# Mutating an antibody against barrier-to-autointegration factor

The starting design is an antibody Fv that rests its VH CDR-H2 and CDR-H3 loops and its VL CDR-L3 loop against barrier-to-autointegration factor, a small DNA-binding protein.

Target: MTTSQKHRDFVAEPMGEKPVGSLAGIGEVLGKKLEDKGFDKAYVVLGQFLVLKKDEDLFREWLKDTCGANAKQSRDCFGCLREWCDAFL

Starting design: VH: QVQLVQSGAEVKKPGASVKVSCKAFGYTFTDFLIHWVRQAPGQGLEWVGWIYPKYGTTRYAQKFQGRVTMTRDTSISTAYMELSRLRSDDTAVYYCARAALQINWAMDSWGQGTMVTVSS VL: DIQMTQSPSSVSASVGDRVTIACQASQYISNDLNWYQQRPGKAPQLLIYAASNLQSGVPSRFSGSGSGTDFTLTINSLQPEDFATYYCQQDDTTLPTFGGGTKLEIK

The two are predicted to dock like this:
């Protein structure tokens, strides 16, 4: 699996109060759209991921619907959250 | 008042298909999962699958993979379950049930059930 | 798949009795366990969600407890309308499974 530096940095430690833009696949544009809908911290997006029971299809559709993530962005964000959960939950 | 109303009983021969409908009332259809659960005479409950109407996303129990298709029509708030290549052991009451996409996915409202009888 | 094992498969009791029904998961499911009541000839109805929370409109004589793998439904002071079949069901994953059911009969 080829992962970005952003991905590796995120999964290396507990997420704490990190902004939503710390998630792989979530840049400044998508981050702002998520913030506008109340998803300003990575842990709020984690909450949604867990509500969707870590289902890849449901989560990636939710992300596309919520902030307009494309296929690469939603795949990267899902993978980042899944790996973080495997390490810390 | 939340209500799920299912289509009427069906009698089918082995090898045929059946399509059961489930029309939703009293809530925003696209915000809730629709599960399909069946119950053979004198037996327990068996989960068949779910559809999320907003996206059309589905998951099926492994036992039914390849024989079941779940669809929906959001314009009339109706979910469908089609089961193909019917066998006598598919004879059951088929229920639809909704669940919220929240921390719990409990099936909080159920249709009245649709009896599907498969006999030669 | 997560297997759900209910016990007993049936129980006879009298009006006014206290009854306890057990449900065991084949793996850890935290509190992701629901209970349903099914009266003869009727669709199931949700009683308890997330192991211990009463669904709206369910009488307080019903209670649920447990976490992890072992769960219990308790009915205090049985009423005539409580004679039904009870099912547990896990929603820990997107592949829910039901227990085999417990039939509660009048003695």

Numbering is sequential along each chain. Binder residues carry a VH or VL label, and unlabelled residues belong to the target.

VH W50, VH Y52, VH T57 and VH W105 gather around the target's L58, while VH Y55 lies against E61, W62 and D65. Salt bridges join VH K54 to D65 and VH R59 to D55, and both CDR3 loops meet K53.

All structures and binding changes here are computed rather than measured. Each step mutates the incumbent, the best design so far, and is compared with it.

## Step 1: VH T57I

Problem: VH T57, in CDR-H2, rests on L58. Does isoleucine here make the antibody bind less or more avidly?

Solution: More avidly, by prediction, and this becomes the incumbent. Isoleucine contacts D57, L58 and E61, and VH Y55 gains a hydrogen bond to D65. The larger nonpolar side chain probably covers the helix better.

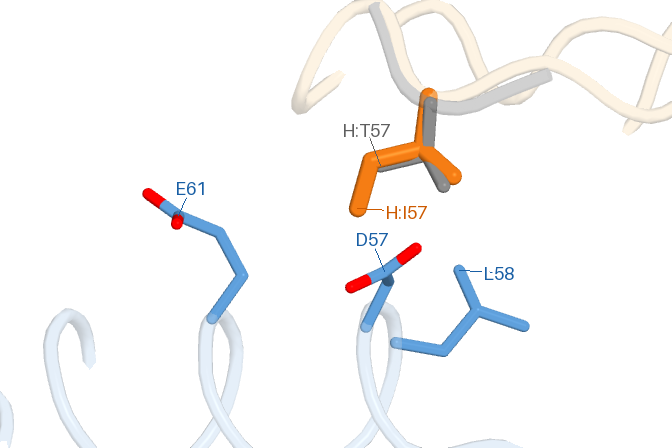
VH T57I beside D57, L58 and E61, with the old side chain gray, the new one orange and target residues blue. Dashes in these pictures mark polar contacts in a single prediction; only those that persist from model to model count as bonds in the text.

## Step 2: VH R59K

Problem: VH R59, in CDR-H2, now forms salt bridges with both D55 and D57. Is the lysine version a better binder?

Solution: No, they are predicted to be on par, so arginine stays. Lysine pairs only with D55, but keeping the positive charge seems to suffice.

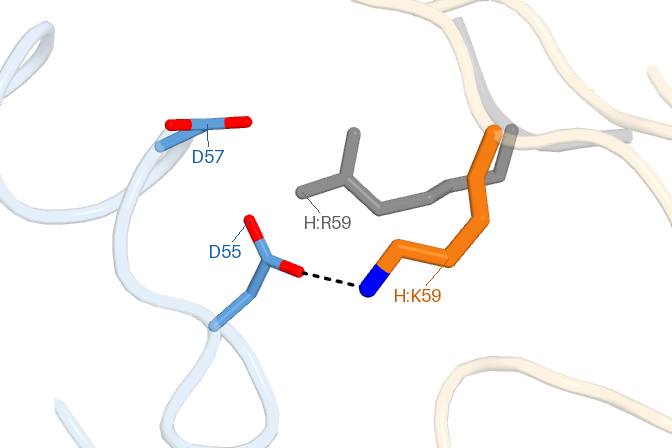
VH R59K beside target D55 and D57.

## Step 3: VH Y55S

Problem: VH Y55 spans E61, W62 and D65, hydrogen bonding to the last. Would serine hurt the grip?

Solution: Yes, it is expected to weaken binding. Serine reaches only E61, and VH K54 loses its salt bridge to D65. The small side chain likely leaves too much helix uncovered.

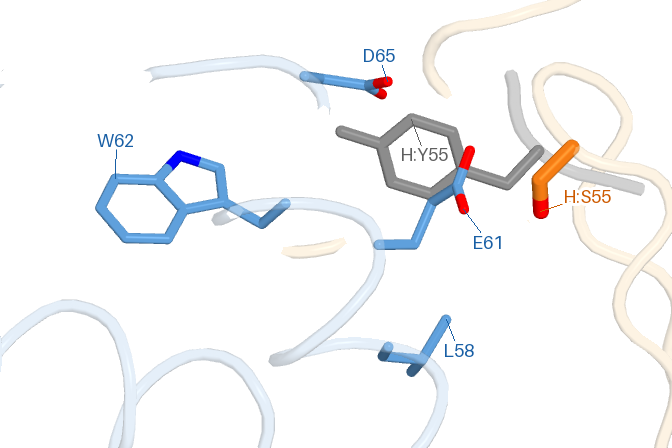
VH Y55S with target L58, E61, W62 and D65.

## Step 4: VH Y55R

Problem: Two of VH Y55's partners, E61 and D65, are acidic. Does arginine here make a better or a worse binder?

Solution: A far worse one, as modelled. Arginine forms salt bridges with both acids but gives up W62. Charge pairing apparently cannot replace the fit of an aromatic ring.

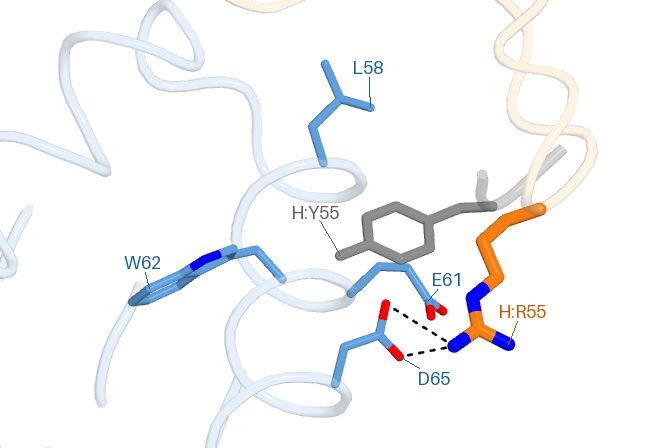
VH Y55R with target L58, E61, W62 and D65.

## Step 5: VL T93G

Problem: VL T93, in CDR-L3, only grazes K53. Does the glycine variant bind less or more avidly?

Solution: More avidly in the prediction, making it the incumbent. Glycine also just skims K53, but VH N104 gains a hydrogen bond to that lysine. Removing the side chain may let the neighboring loops settle around it.

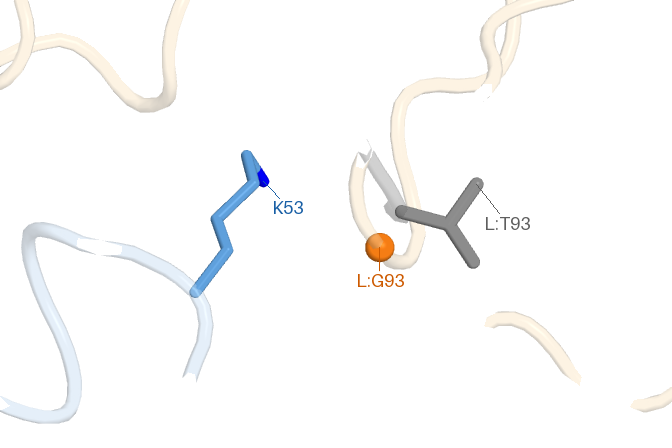
VL T93G beside target K53.

## Step 6: VH A99S

Problem: VH A99, in CDR-H3, has no lasting target contact. Is the serine version a better binder?

Solution: No, it is predicted to be poorer. Serine also stays off the target. VH L101 gains contact with L52, and K53 trades its hydrogen bond with VH N104 for one with the VH I103 backbone. These shifts do not clearly explain the loss.

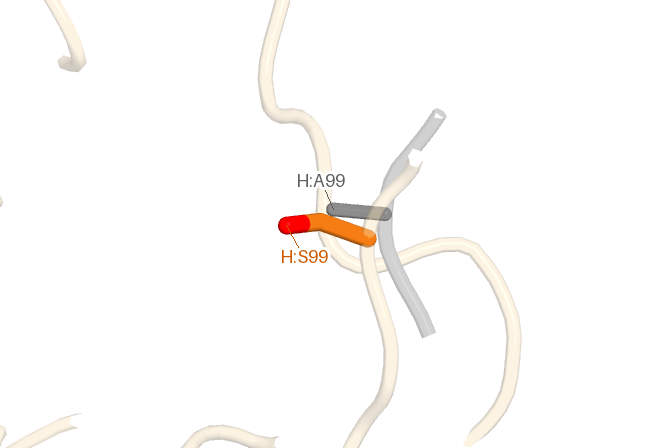
VH A99S, with no target residue close enough to draw.

## Step 7: VH A100D + VH L101I + VH M107A

Problem: In CDR-H3, VH L101 leans on V51, while VH A100 and VH M107 make no steady contact. Would these three mutations hurt the grip?

Solution: No, they are expected to improve it, and all three join the incumbent. VH I101 brushes V51 and L52, and the other two remain off the target. VH Q102 gains a hydrogen bond to Q48, while K53 gains a salt bridge with VL D32 and loses its bond to VH N104. The benefit may come from reshaping the loop, though no single mutation can be credited.

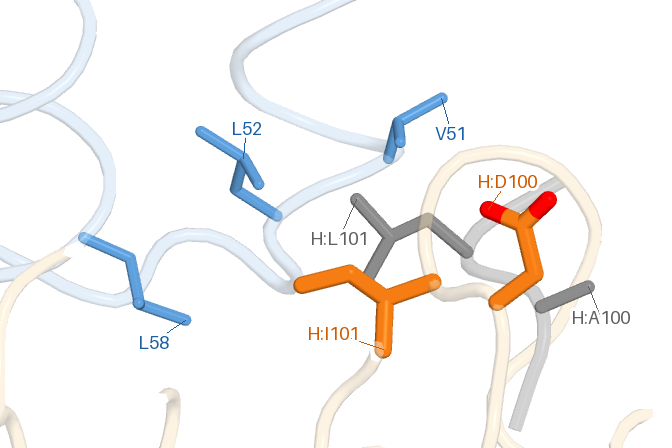
VH L101I and VH A100D with target V51, L52 and L58.

## Step 8: VH A107L + VL D92Y + VL G93T

Problem: VH A107 sits off the target, and VL D92 and VL G93 scarcely reach K53. Does this trio of mutations make a better or a worse binder?

Solution: A worse one, by prediction. The mutated positions engage no more than before. VH I101 and VH K54 gain contacts, but VH W105 loses V51 and L52, and VL D32 loses its salt bridge to K53. Undoing step 5 may contribute, though the effects cannot be separated.

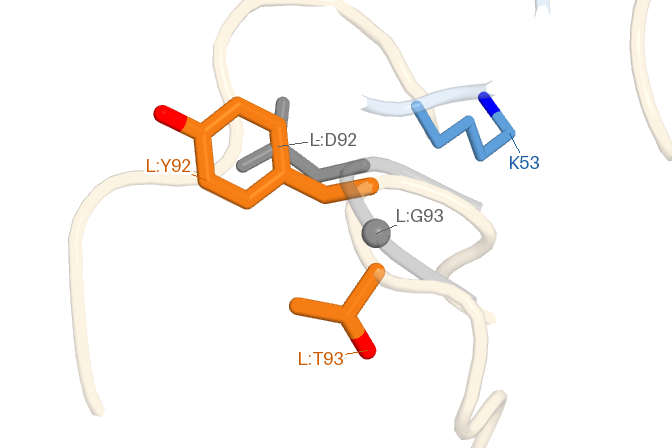
VL G93T and VL D92Y beside target K53.

## Step 9: VH I101K

Problem: VH I101 lightly touches V51 and L52. Does the lysine variant bind less or more avidly?

Solution: Far less avidly, as computed. Lysine lies against V51, but the hydrogen bonds to Q48 and D65 disappear, and VH W105 leaves L52. A charge is probably unwelcome beside this nonpolar patch.

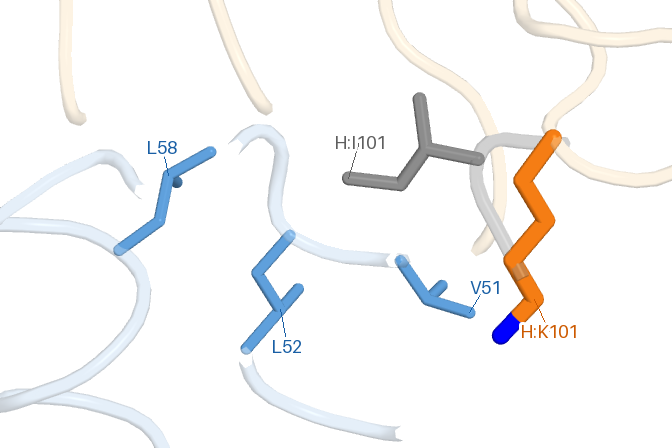
VH I101K with target V51, L52 and L58.

## Step 10: VH R59E

Problem: VH R59 pairs with D55 and D57. Is the glutamate version a better binder?

Solution: No, it is modelled as poorer. Both salt bridges vanish, as does VH Y55's hydrogen bond to D65. Glutamate places a negative charge near D55, which likely repels it.

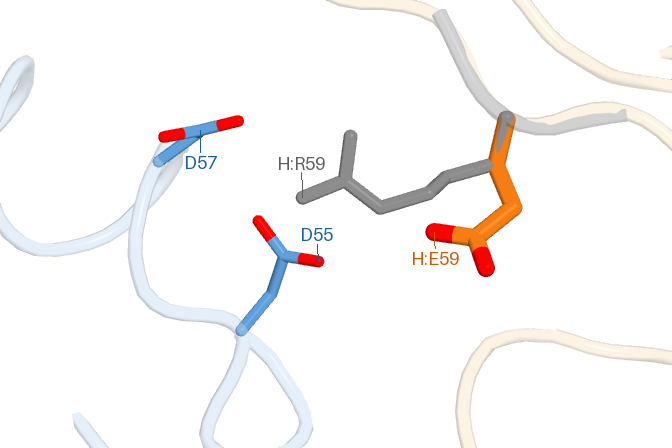
VH R59E beside target D55 and D57.

## Step 11: VH R59N

Problem: Would neutral asparagine in place of VH R59, facing the same two aspartates, hurt the grip?

Solution: Yes, predicted binding weakens. Asparagine hardly reaches D55, and a salt bridge gained between VH K54 and D65 does not compensate. Merely avoiding repulsion seems insufficient.

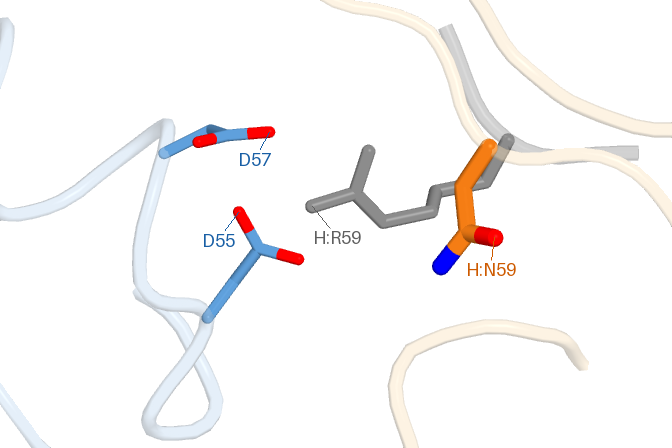
VH R59N beside target D55 and D57.

## Step 12: VH I57A

Problem: VH I57 covers D57, L58 and E61. Does alanine make a better or a worse binder?

Solution: A worse one in the prediction. Alanine only skims D57 and L58, and VH Y55 loses its hydrogen bond to D65. This mirrors step 1, suggesting that isoleucine both fills space and steadies the nearby tyrosine.

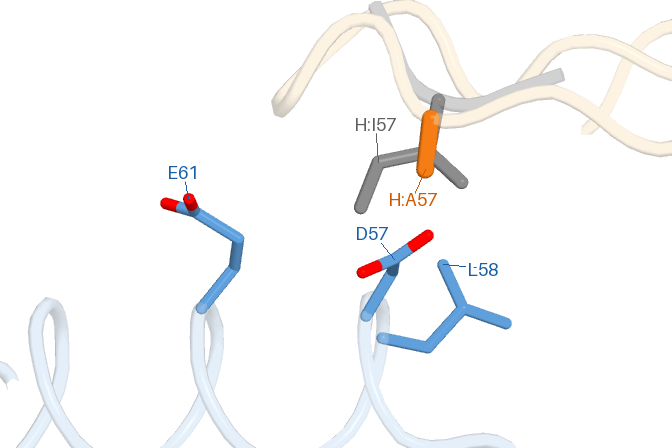
VH I57A with target D57, L58 and E61.

## Step 13: VH Y52F

Problem: VH Y52, in CDR-H2, presses on L58. Does the phenylalanine variant bind less or more avidly?

Solution: About equally avidly, as modelled, so tyrosine stays. Phenylalanine keeps the L58 contact, implying that the hydroxyl adds little.

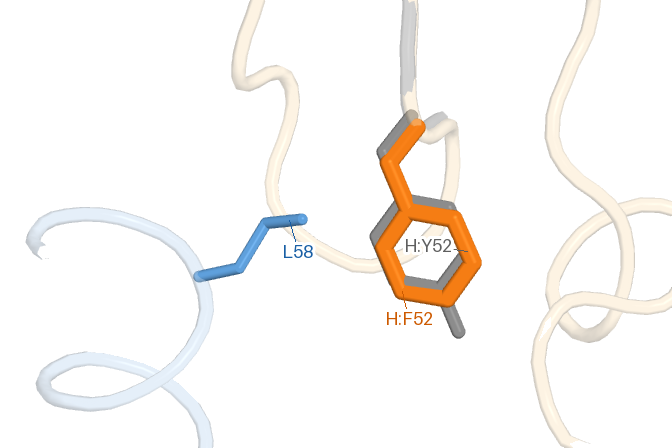
VH Y52F beside target L58.

## Step 14: VH Y52R

Problem: Is a version with arginine replacing VH Y52 against L58 a better binder?

Solution: No, it is predicted to be much poorer. Arginine touches L58 and pairs with E61, and VH K54 pairs with D65. However, VH Y55 trades W62 for K64, and VH W105 loses V51 and L52. The ring probably helps keep the other aromatics seated.

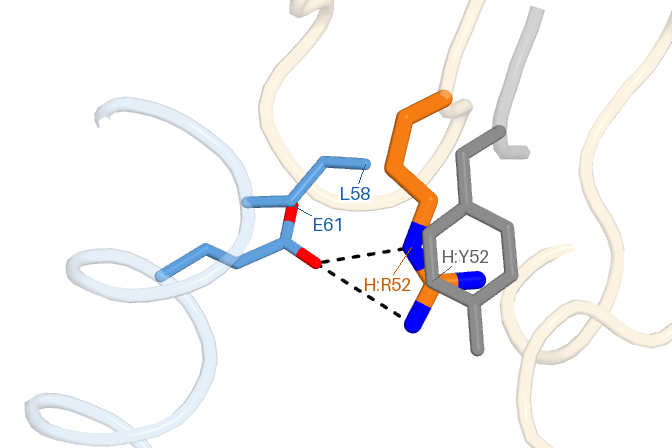
VH Y52R beside target L58 and E61.

## Step 15: VL D91P

Problem: VL D91, in CDR-L3, hydrogen bonds to K53 through its backbone. Would proline hurt the grip?

Solution: Yes, computed binding weakens sharply. That hydrogen bond goes, along with the contacts from VH Q102 to Q48 and VL T94 to D55. Gains elsewhere, including VH N104 bonding to K53, do not rescue it. Proline's rigid ring likely distorts the loop.

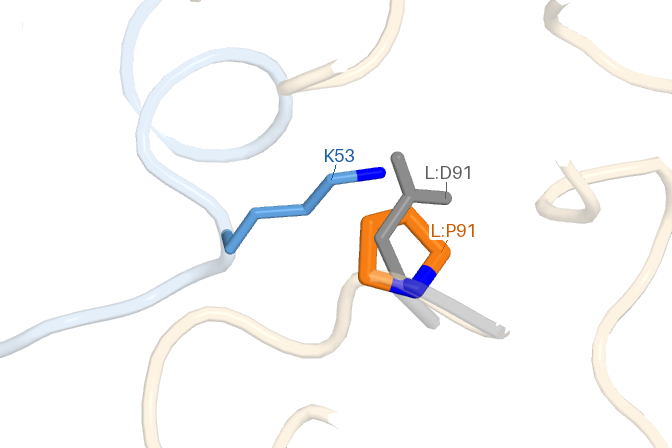
VL D91P beside target K53.

## Step 16: VH R59Q

Problem: VH R59 bridges D55 and D57. Does replacing it with glutamine make a better or a worse binder?

Solution: A worse one, by prediction. Though longer than asparagine, glutamine also just grazes D55. Only lysine has matched arginine here, which points to positive charge as the requirement.

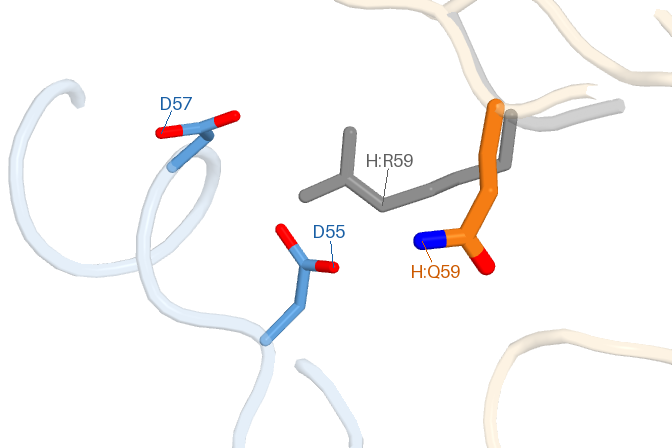
VH R59Q beside target D55 and D57.

## Step 17: VH I57F + VH R59T + VH W105Y

Problem: VH I57 covers D57, L58 and E61, and VH R59 pairs with D55 and D57. VH W105 hydrogen bonds to the V51 backbone and nestles against L52, K53 and L58. Does the triple mutant bind less or more avidly?

Solution: Far less avidly, as computed. No reliable binding pose emerges, so new contacts cannot be read. Losing the charge at VH 59 plausibly contributes, but none of these mutations is tested alone.

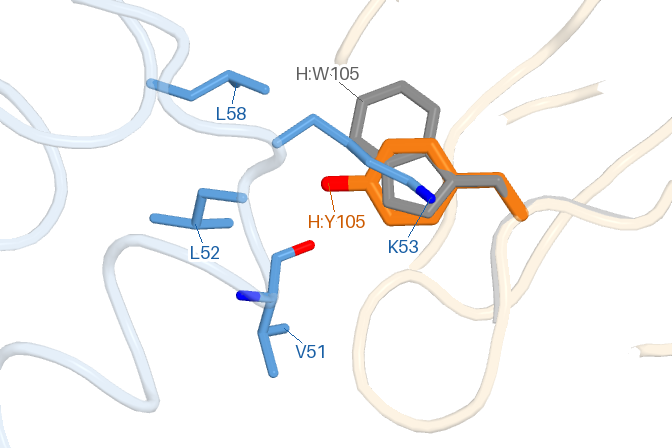
VH W105Y, laid onto the earlier design's pose, with target V51, L52, K53 and L58.

## Step 18: VH W50V + VH Y55R + VL G93D

Problem: VH W50 rests on L58, VH Y55 spans E61, W62 and D65, and VL G93 brushes K53. Is this triple mutant a better binder?

Solution: No, it is predicted to be far poorer, and its placement on the target is uncertain. VH Y55R is already very costly alone, so the roles of the other two remain unknown.

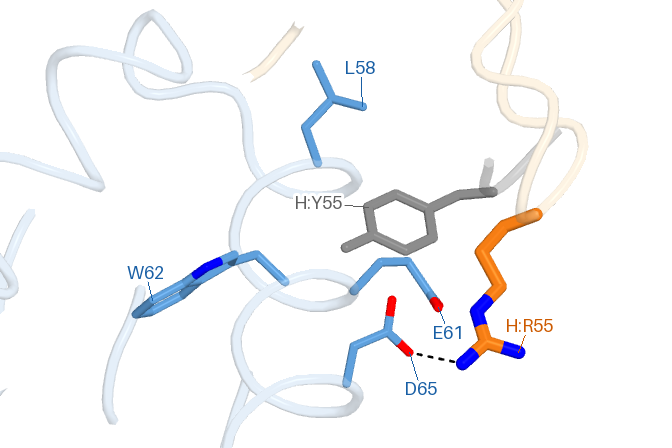
VH Y55R with target L58, E61, W62 and D65.

## The resulting design

The best design is the incumbent from step 7, carrying VH T57I + VH A100D + VH L101I + VH M107A + VL T93G. It is predicted to bind far better than the start, with a confidently modelled interface.

Final design: VH: QVQLVQSGAEVKKPGASVKVSCKAFGYTFTDFLIHWVRQAPGQGLEWVGWIYPKYGITRYAQKFQGRVTMTRDTSISTAYMELSRLRSDDTAVYYCARADIQINWAADSWGQGTMVTVSS VL: DIQMTQSPSSVSASVGDRVTIACQASQYISNDLNWYQQRPGKAPQLLIYAASNLQSGVPSRFSGSGSGTDFTLTINSLQPEDFATYYCQQDDGTLPTFGGGTKLEIK

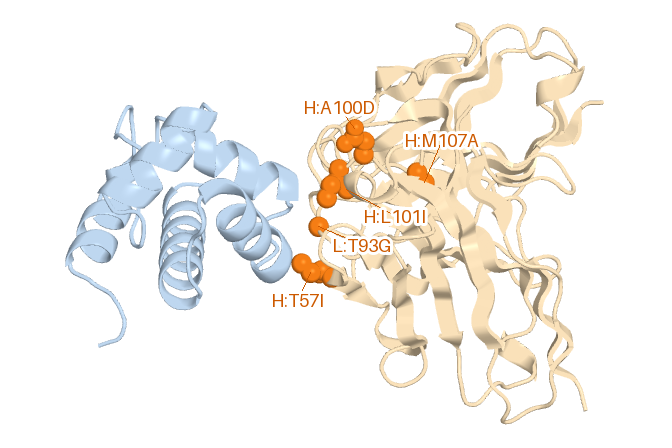
The whole final complex, with the target pale blue, the binder pale orange and side chains that differ from the start as orange spheres.

## What this target wants

The predictions favor aromatic and nonpolar side chains around L58, supplied by VH W50, VH Y52, VH I57 and VH W105. Tyrosine or phenylalanine serves at VH 52, and isoleucine beats threonine and alanine at VH 57. Both tryptophans look worth keeping, although neither is mutated alone.

Around that core, the predictions favor tyrosine at VH 55, across E61, W62 and D65, and arginine or lysine at VH 59, facing D55. K53 is held by the acidic VL D32 and the VL D91 backbone, with glycine preferred over threonine at nearby VL 93. VH Q102 adds a hydrogen bond to Q48.

They disfavor serine at VH 55 or VH 99, lysine at VH 101, proline at VL 91, and neutral or acidic residues at VH 59. They also strongly disfavor trading the ring at VH 52 or VH 55 for arginine, even when the swap creates salt bridges.